# Nanobody designs against dephospho-CoA kinase

Target, dephospho-CoA kinase from Eubacteriales: MITVAITGGIGSGKSTVTEYLISLGFIVVDADAISRQMTAPAGDAIPYIREHFGSSYILEDGSMDREAMRALVYTDSKALKILEKGTTEAVIQRIDKIKSDALNSGFKVIFFDIPLLFEKNQQDNYDFVWLITADYNTRLKRVMLRDAIDKESIEKIMQVQKTDDFKKKEADIIISNDGTLDELYTSIDKILKNCSLL

Starting nanobody, numbered sequentially along the chain: DVQLVESGGGLVQPGGSLRLSCAASGDILRSYIMGWYRQAPGKQRELVATISKYGGTNYADSVKGRFTISRDNAKNTVYLQMNSLRPEDTAVYYCNAEWGDDILHSVDYWGQGTLVTVSS

Structure prediction before any mutation:
Amino acid sequence: MITVAITGGIGSGKSTVTEYLISLGFIVVDADAISRQMTAPAGDAIPYIREHFGSSYILEDGSMDREAMRALVYTDSKALKILEKGTTEAVIQRIDKIKSDALNSGFKVIFFDIPLLFEKNQQDNYDFVWLITADYNTRLKRVMLRDAIDKESIEKIMQVQKTDDFKKKEADIIISNDGTLDELYTSIDKILKNCSLL
Amino acid sequence: DVQLVESGGGLVQPGGSLRLSCAASGDILRSYIMGWYRQAPGKQRELVATISKYGGTNYADSVKGRFTISRDNAKNTVYLQMNSLRPEDTAVYYCNAEWGDDILHSVDYWGQGTLVTVSS
Repeated sequence: MITVAITGGIGSGKSTVTEYLISLGFIVVDADAISRQMTAPAGDAIPYIREHFGSSYILEDGSMDREAMRALVYTDSKALKILEKGTTEAVIQRIDKIKSDALNSGFKVIFFDIPLLFEKNQQDNYDFVWLITADYNTRLKRVMLRDAIDKESIEKIMQVQKTDDFKKKEADIIISNDGTLDELYTSIDKILKNCSLL
Repeated sequence: DVQLVESGGGLVQPGGSLRLSCAASGDILRSYIMGWYRQAPGKQRELVATISKYGGTNYADSVKGRFTISRDNAKNTVYLQMNSLRPEDTAVYYCNAEWGDDILHSVDYWGQGTLVTVSS
């Protein structure tokens, strides 16, 4: 079973890549959705959070109080490390189950959509890393015009992401999305063919 | 900012059905995890259902089998089909859009809510 992490900054066109892969019949897993499930009601990380932070951080429905936890870890780096350890372990266990189920269903590869892959230092957990890039002005234009999102909201997301220069050094495959949709699809097809996945 | 507008709430008898809609500004469904939450009077807000960017769904145990979350990317709209409604489903239902899962660096947006009342 081959695991591929797909990452890229906002506006890079990562969603276009993942949607194309899905249309070709590949599994794409939303890693952010998994992570949020770990702290949702009955989430796998909830017992850990109750043990290390106390029941005051658990809401009536059994979920983690994300607002209270954010306030705590914003000023307490030790609390952040404790939180990240437990939530990361829960995510890894869930991914291992997804890999096992996909293998039993005959899949050769799983793609994981991980916008914060490098920011969370998770790149070593995957067999290959695909980085989707585009120049800054292209990314900004796409998000403002296509998504109808204001510049302030875009900047919040961009501020939490590392630069493309850092990421290019760490990625196994770099896919540039500065041209047409057809050019992007052609690039993906070539990569998949070279890996014997088409 | 991202705009989320819920509709479809109202008064319904037990056993009845409603469909909630959440219209989002722009083409955000491709980048965000969408969800429905609810808050009954005097209660904390609780998760009802989520749908990932790629169509994976998750449901609270209390609604599983009765509620269905779905999305229409062309209309930039998320739906909650609510069947077999019970009085305990009475709440304000909120649409939510979430990006990221770094607790320090995530972005969440909420609609104003739509009231669902299940009463005889």

All structures and binding effects here are computed; none of these nanobodies has been made or assayed.

## CDR1 and CDR3 around the target's D32–R36 helix

The first design combines Y32→F and D101→A. Y32 rests against target I149, while D101 lies along target D32, S35 and R36, hydrogen-bonding to S35. The design ranks better and becomes the parent sequence. F32 only grazes I149, and A101 retains the D32 contact. Removing a carboxylate beside that aspartate may relieve repulsion, although neither change is tested alone.

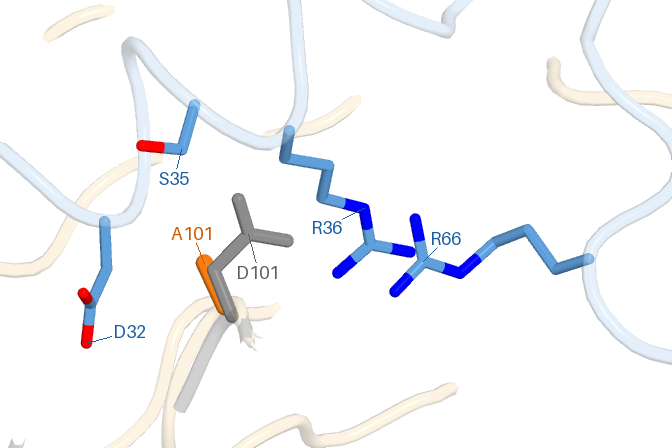
D101→A near target D32, S35, R36 and R66, with the old side chain gray, the new one orange and target residues blue. Only one of the repeated predictions is pictured each time, with dashes for its possible hydrogen bonds; the discussion ignores those that don't recur across predictions.

Next come I33→E, where the isoleucine meets target D32 and A33, and N96→I, where the asparagine brushes target R36. The pair is predicted to boost binding and is carried forward. E33 keeps the A33 contact and forms a salt bridge with R36, while I96 has no lasting contact. Charge pairing is the likelier explanation, but the changes are not separated.

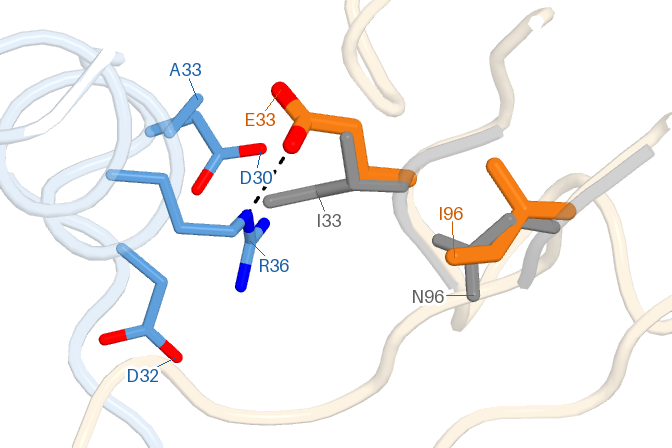
I33→E and N96→I with target D30, D32, A33 and R36.

I103→F and S106→R both alter CDR3. I103 nestles among target R66, M69, R70, V73 and L83, its backbone hydrogen-bonded to R70; S106 skims R66 and R70. This design is inferior by the score, so the parent sequence stands. F103 shifts toward target M64 and T87 and loses the R70 bond, while R106 lies against target R36 and R66. A poorly fitting ring or crowded positive charges could be responsible.

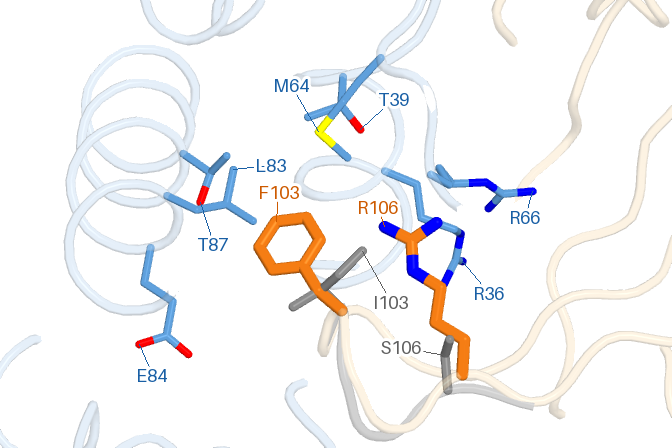
I103→F and S106→R with target R36, M64, R66, L83 and T87.

## The loops facing target D147, I157 and R70

Another design carries S31→R, W99→Y and D108→E. In the parent sequence, S31 and D108 make no persistent contact, and W99 sits against target P115, L116 and I157. The result is a predicted gain, and all three changes are kept. R31 forms a salt bridge with target D147, despite the nearby R146, and E108 forms one with target R70. Y99 contacts target I10 and I157. Longer charged side chains plausibly reach partners that the shorter ones miss, though the credit cannot be divided.

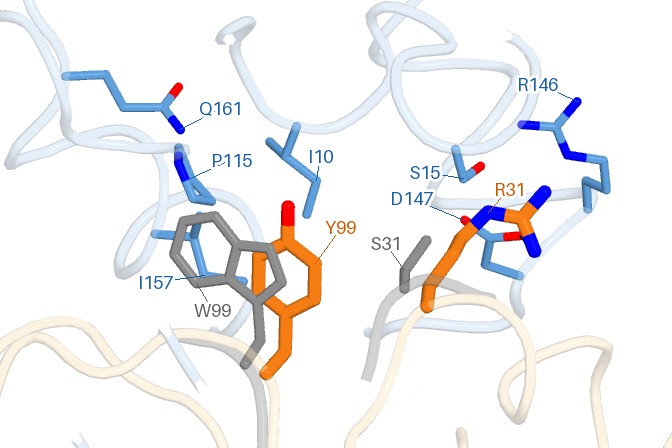
W99→Y and S31→R with target I10, P115, R146, D147 and I157.

## CDR2 at target D30 and D113, and the adjoining loops

I28→F, Y54→S and G100→L are applied together. I28 is only marginally in touch with target D147. Y54 fits among target T18, I22, V28, D30 and D113, hydrogen-bonding to T18 and D113, and the G100 backbone bonds to target R36. The design ranks far worse and is dropped. It has no reliable modelled position on the target, so explanations are tentative: serine cannot fill the tyrosine's space, and leucine may crowd the CDR3 backbone.

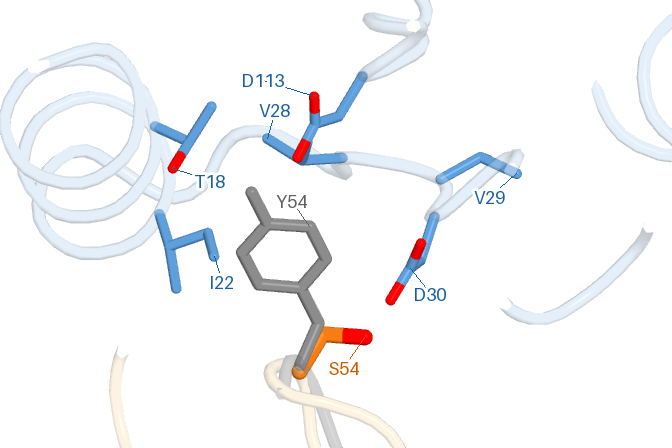
Y54→S laid onto the parent sequence's pose, with target T18, I22, V28, D30 and D113.

The following design has Y54→F, G100→R and L104→Q. Besides the same Y54 and G100 contacts, it involves L104, which rests on target V73, Y74 and L80. It is predicted to bind far more weakly and is set aside. No dependable complex emerges. Phenylalanine lacks the hydrogen-bonding hydroxyl, arginine would add positive charge near target R36, and glutamine is polar for a hydrophobic patch; any of these might matter.

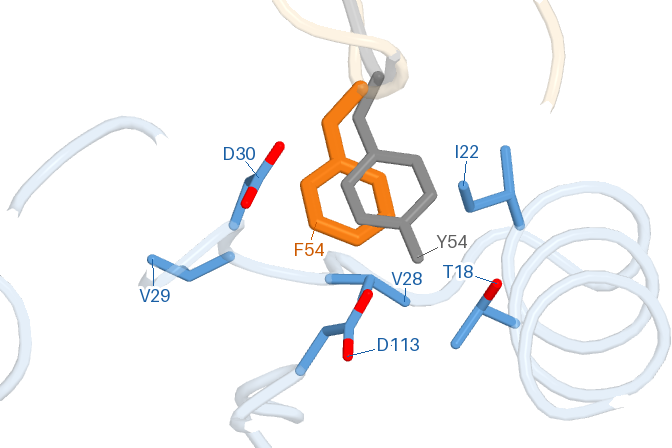
Y54→F overlaid on the parent sequence's pose, with target T18, I22, V28, D30 and D113.

With F32→N, K53→L and D102→T, the affected contacts are F32 against target I149, the K53 salt bridges to target D30 and D113, and D102 near the like-charged target E84. A large predicted loss follows, leaving the parent sequence in place. The binding geometry is uncertain. Leucine cannot pair with the aspartates, and asparagine is a poor partner for isoleucine, which may outweigh any relief of repulsion at 102.

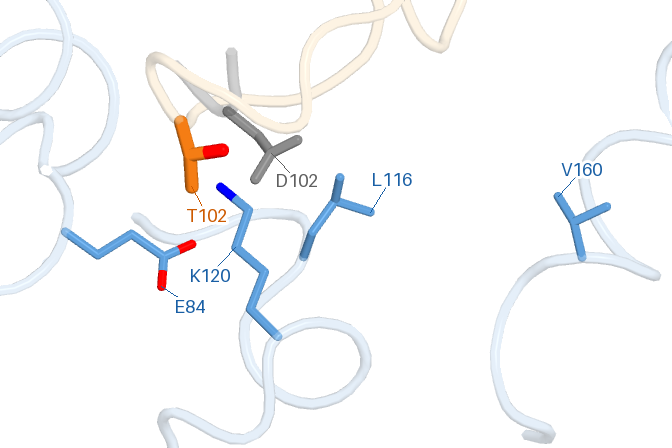
D102→T with target E84, L116, K120 and V160.

F32→P and E33→Q replace the ring on target I149 and the glutamate paired with target R36. The design ranks worse and is not retained. P32 makes no stable contact, and Q33 still meets target A33 but loses the salt bridge. The backbone bond from binder V2 to target A148 also disappears. Although binder E98 now pairs with R36, this apparently does not compensate.

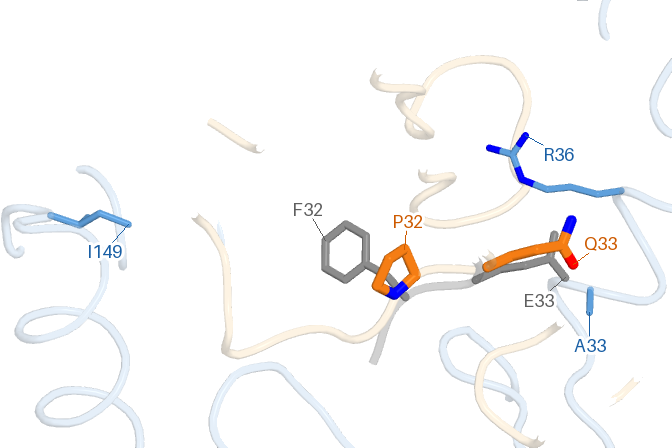
E33→Q and F32→P with target A33, R36 and I149.

K53→R and Y54→N change the CDR2 residues that both engage target D30 and D113. They are predicted to diminish binding and are discarded. R53 preserves both salt bridges but approaches the positive target K14. N54 touches target I22 and V28 and bonds to the V28 backbone, yet gives up T18, D30 and D113. The lost tyrosine contacts seem the likelier cause, though the arginine may contribute.

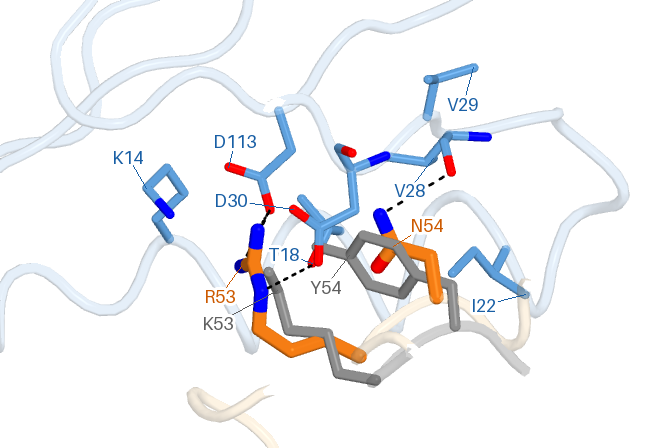
Y54→N and K53→R with target K14, T18, I22, V28, D30 and D113.

A further design combines R30→K, K53→N and H105→M. R30 forms a salt bridge with target E19, K53 pairs with target D30 and D113, and H105 leans on target Q159 and V160. It is far inferior by the score, and the parent sequence remains. No trustworthy pose is obtained. Lysine preserves the charge at 30, so neutralizing 53 is a natural suspect, but the other changes cannot be excluded.

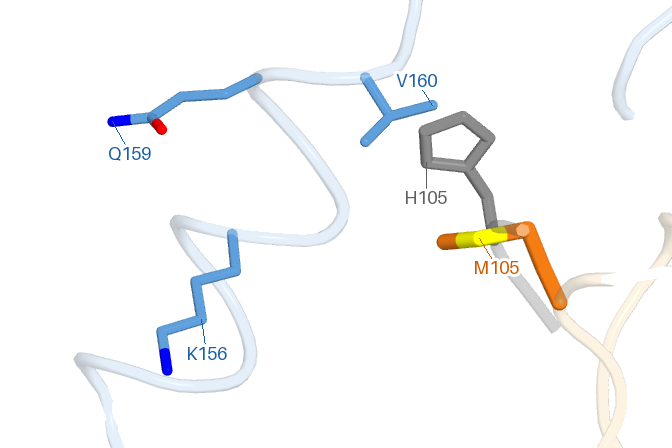
H105→M with target K156, Q159 and V160.

## The CDR3 backbone and the CDR1 edge

G26→E, G100→K and D102→P alter a glycine that skirts target D147 and A148, the glycine bonded to target R36, and the aspartate near target E84. This design ranks far worse and is not adopted. Its placement on the target is unresolved. Glycine permits backbone angles that other residues disfavor, and proline restricts them, so the loops may be distorted. Every design replacing G100 fares very poorly, though each includes other changes.

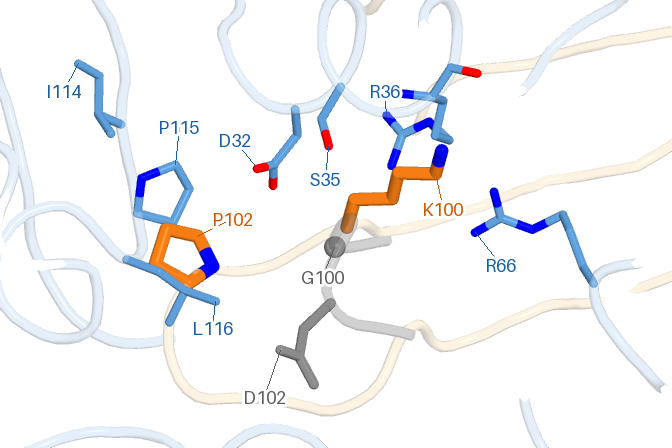
D102→P and G100→K laid onto the parent sequence's pose, with target D32, S35, R36, R66 and L116.

R31→E and K53→Q act on the arginine paired with target D147 and the lysine paired with target D30 and D113. The design is predicted to bind more weakly, so neither change is kept. E31 hydrogen-bonds to target S15 and Q53 to D113, while binder F32 loses target I149. Hydrogen bonds appear to be inadequate substitutes for salt bridges at these acidic sites.

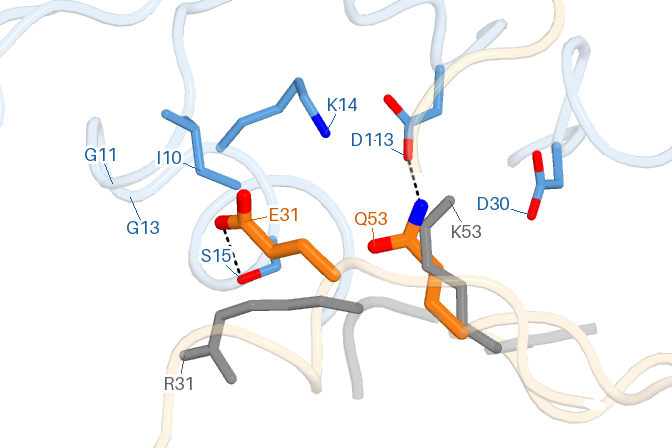
R31→E and K53→Q with target K14, S15, D30 and D113.

In the design with I28→N and Y99→V, the original isoleucine lightly brushes target D147, and the tyrosine lies against target I10 and I157. The predicted loss is large, and the parent sequence is unchanged. The complex cannot be modelled with confidence. Valine may be too short to span those isoleucines, or I28 may support the shape of CDR1; the contacts do not settle this.

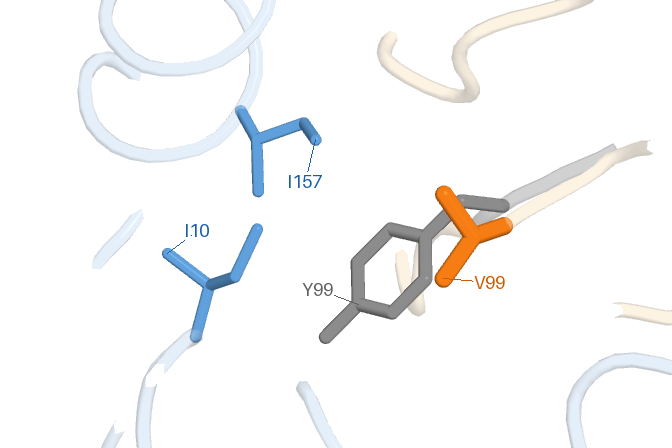
Y99→V superposed on the parent sequence's pose, with target I10 and I157.

R31→E recurs with D102→V, affecting the salt bridge to target D147 and the acid near target E84. The combination ranks worse and is dropped. E31 again bonds to target S15, while V102 gains contact with target L116 and K120. Binder K53 also loses its bridge to target D30. Both designs containing E31 fall behind, suggesting that a positive charge suits position 31.

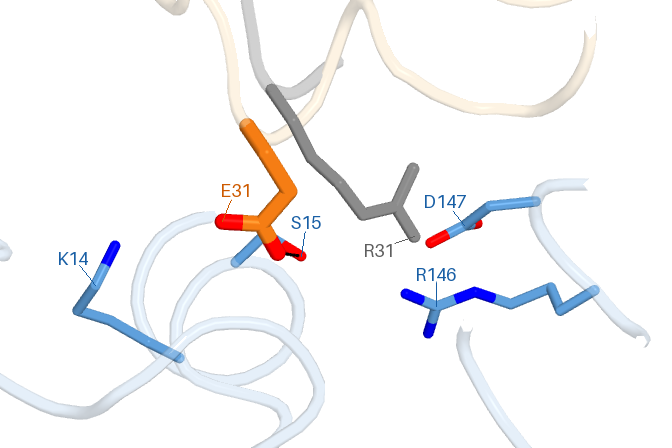
R31→E with target K14, S15, R146 and D147.

F32→Y and E33→I restore starting residues, alongside A101→I. In the parent sequence, F32 contacts target I149, E33 pairs with target R36, and A101 touches target D32. The design is far inferior by the score and is not kept. Y32 bonds to the target D147 backbone, and I33 meets target D32 and A33 without a salt bridge. I101 instead occupies a site by target L116, I157, V160 and Q161. Binder G100 loses its R36 bond and binder I103 leaves target V73, so the bulkier residue may displace CDR3, although the reversions could also contribute.

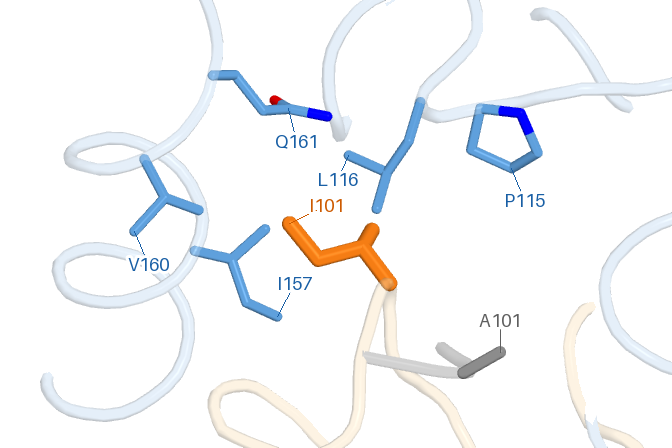
A101→I with the parent sequence laid onto the new pose, showing target P115, L116, I157, V160 and Q161.

## The complete interface

The best design carries S31→R, Y32→F, I33→E, N96→I, W99→Y, D101→A and D108→E. It ranks far better than the starting nanobody, and its modelled interface is confident.

Its sequence: DVQLVESGGGLVQPGGSLRLSCAASGDILRRFEMGWYRQAPGKQRELVATISKYGGTNYADSVKGRFTISRDNAKNTVYLQMNSLRPEDTAVYYCIAEYGADILHSVEYWGQGTLVTVSS

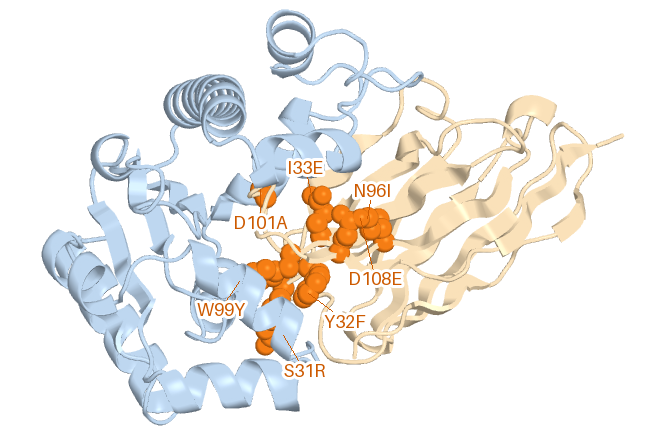
The final complex, with the target pale blue, the nanobody pale orange and side chains that differ from the start as orange spheres.

The predictions favor complementary charges, although every position is judged from combined changes. Basic binder residues at 30, 31 and 53 meet target E19, D147 and the D30/D113 pair, respectively. Glutamates at 33 and 108 meet target R36 and R70.

Aromatic binder residues are favored at 54, where tyrosine both fills space and hydrogen-bonds to target T18 and D113, at 32 against target I149, and at 99 against target I10 and I157. Aliphatic I103 and L104 cover the patch around target V73, while binder G100 and A101 stay small beside target D32 and R36. The unvaried framework residues Q44 and L47 add hydrogen bonds to target E60 and D61.

The predictions argue against neutralizing or reversing the paired charges, shrinking the aromatics, adding bulk at binder positions 100, 101 or 103, and placing further positive charge near target R36 and R66.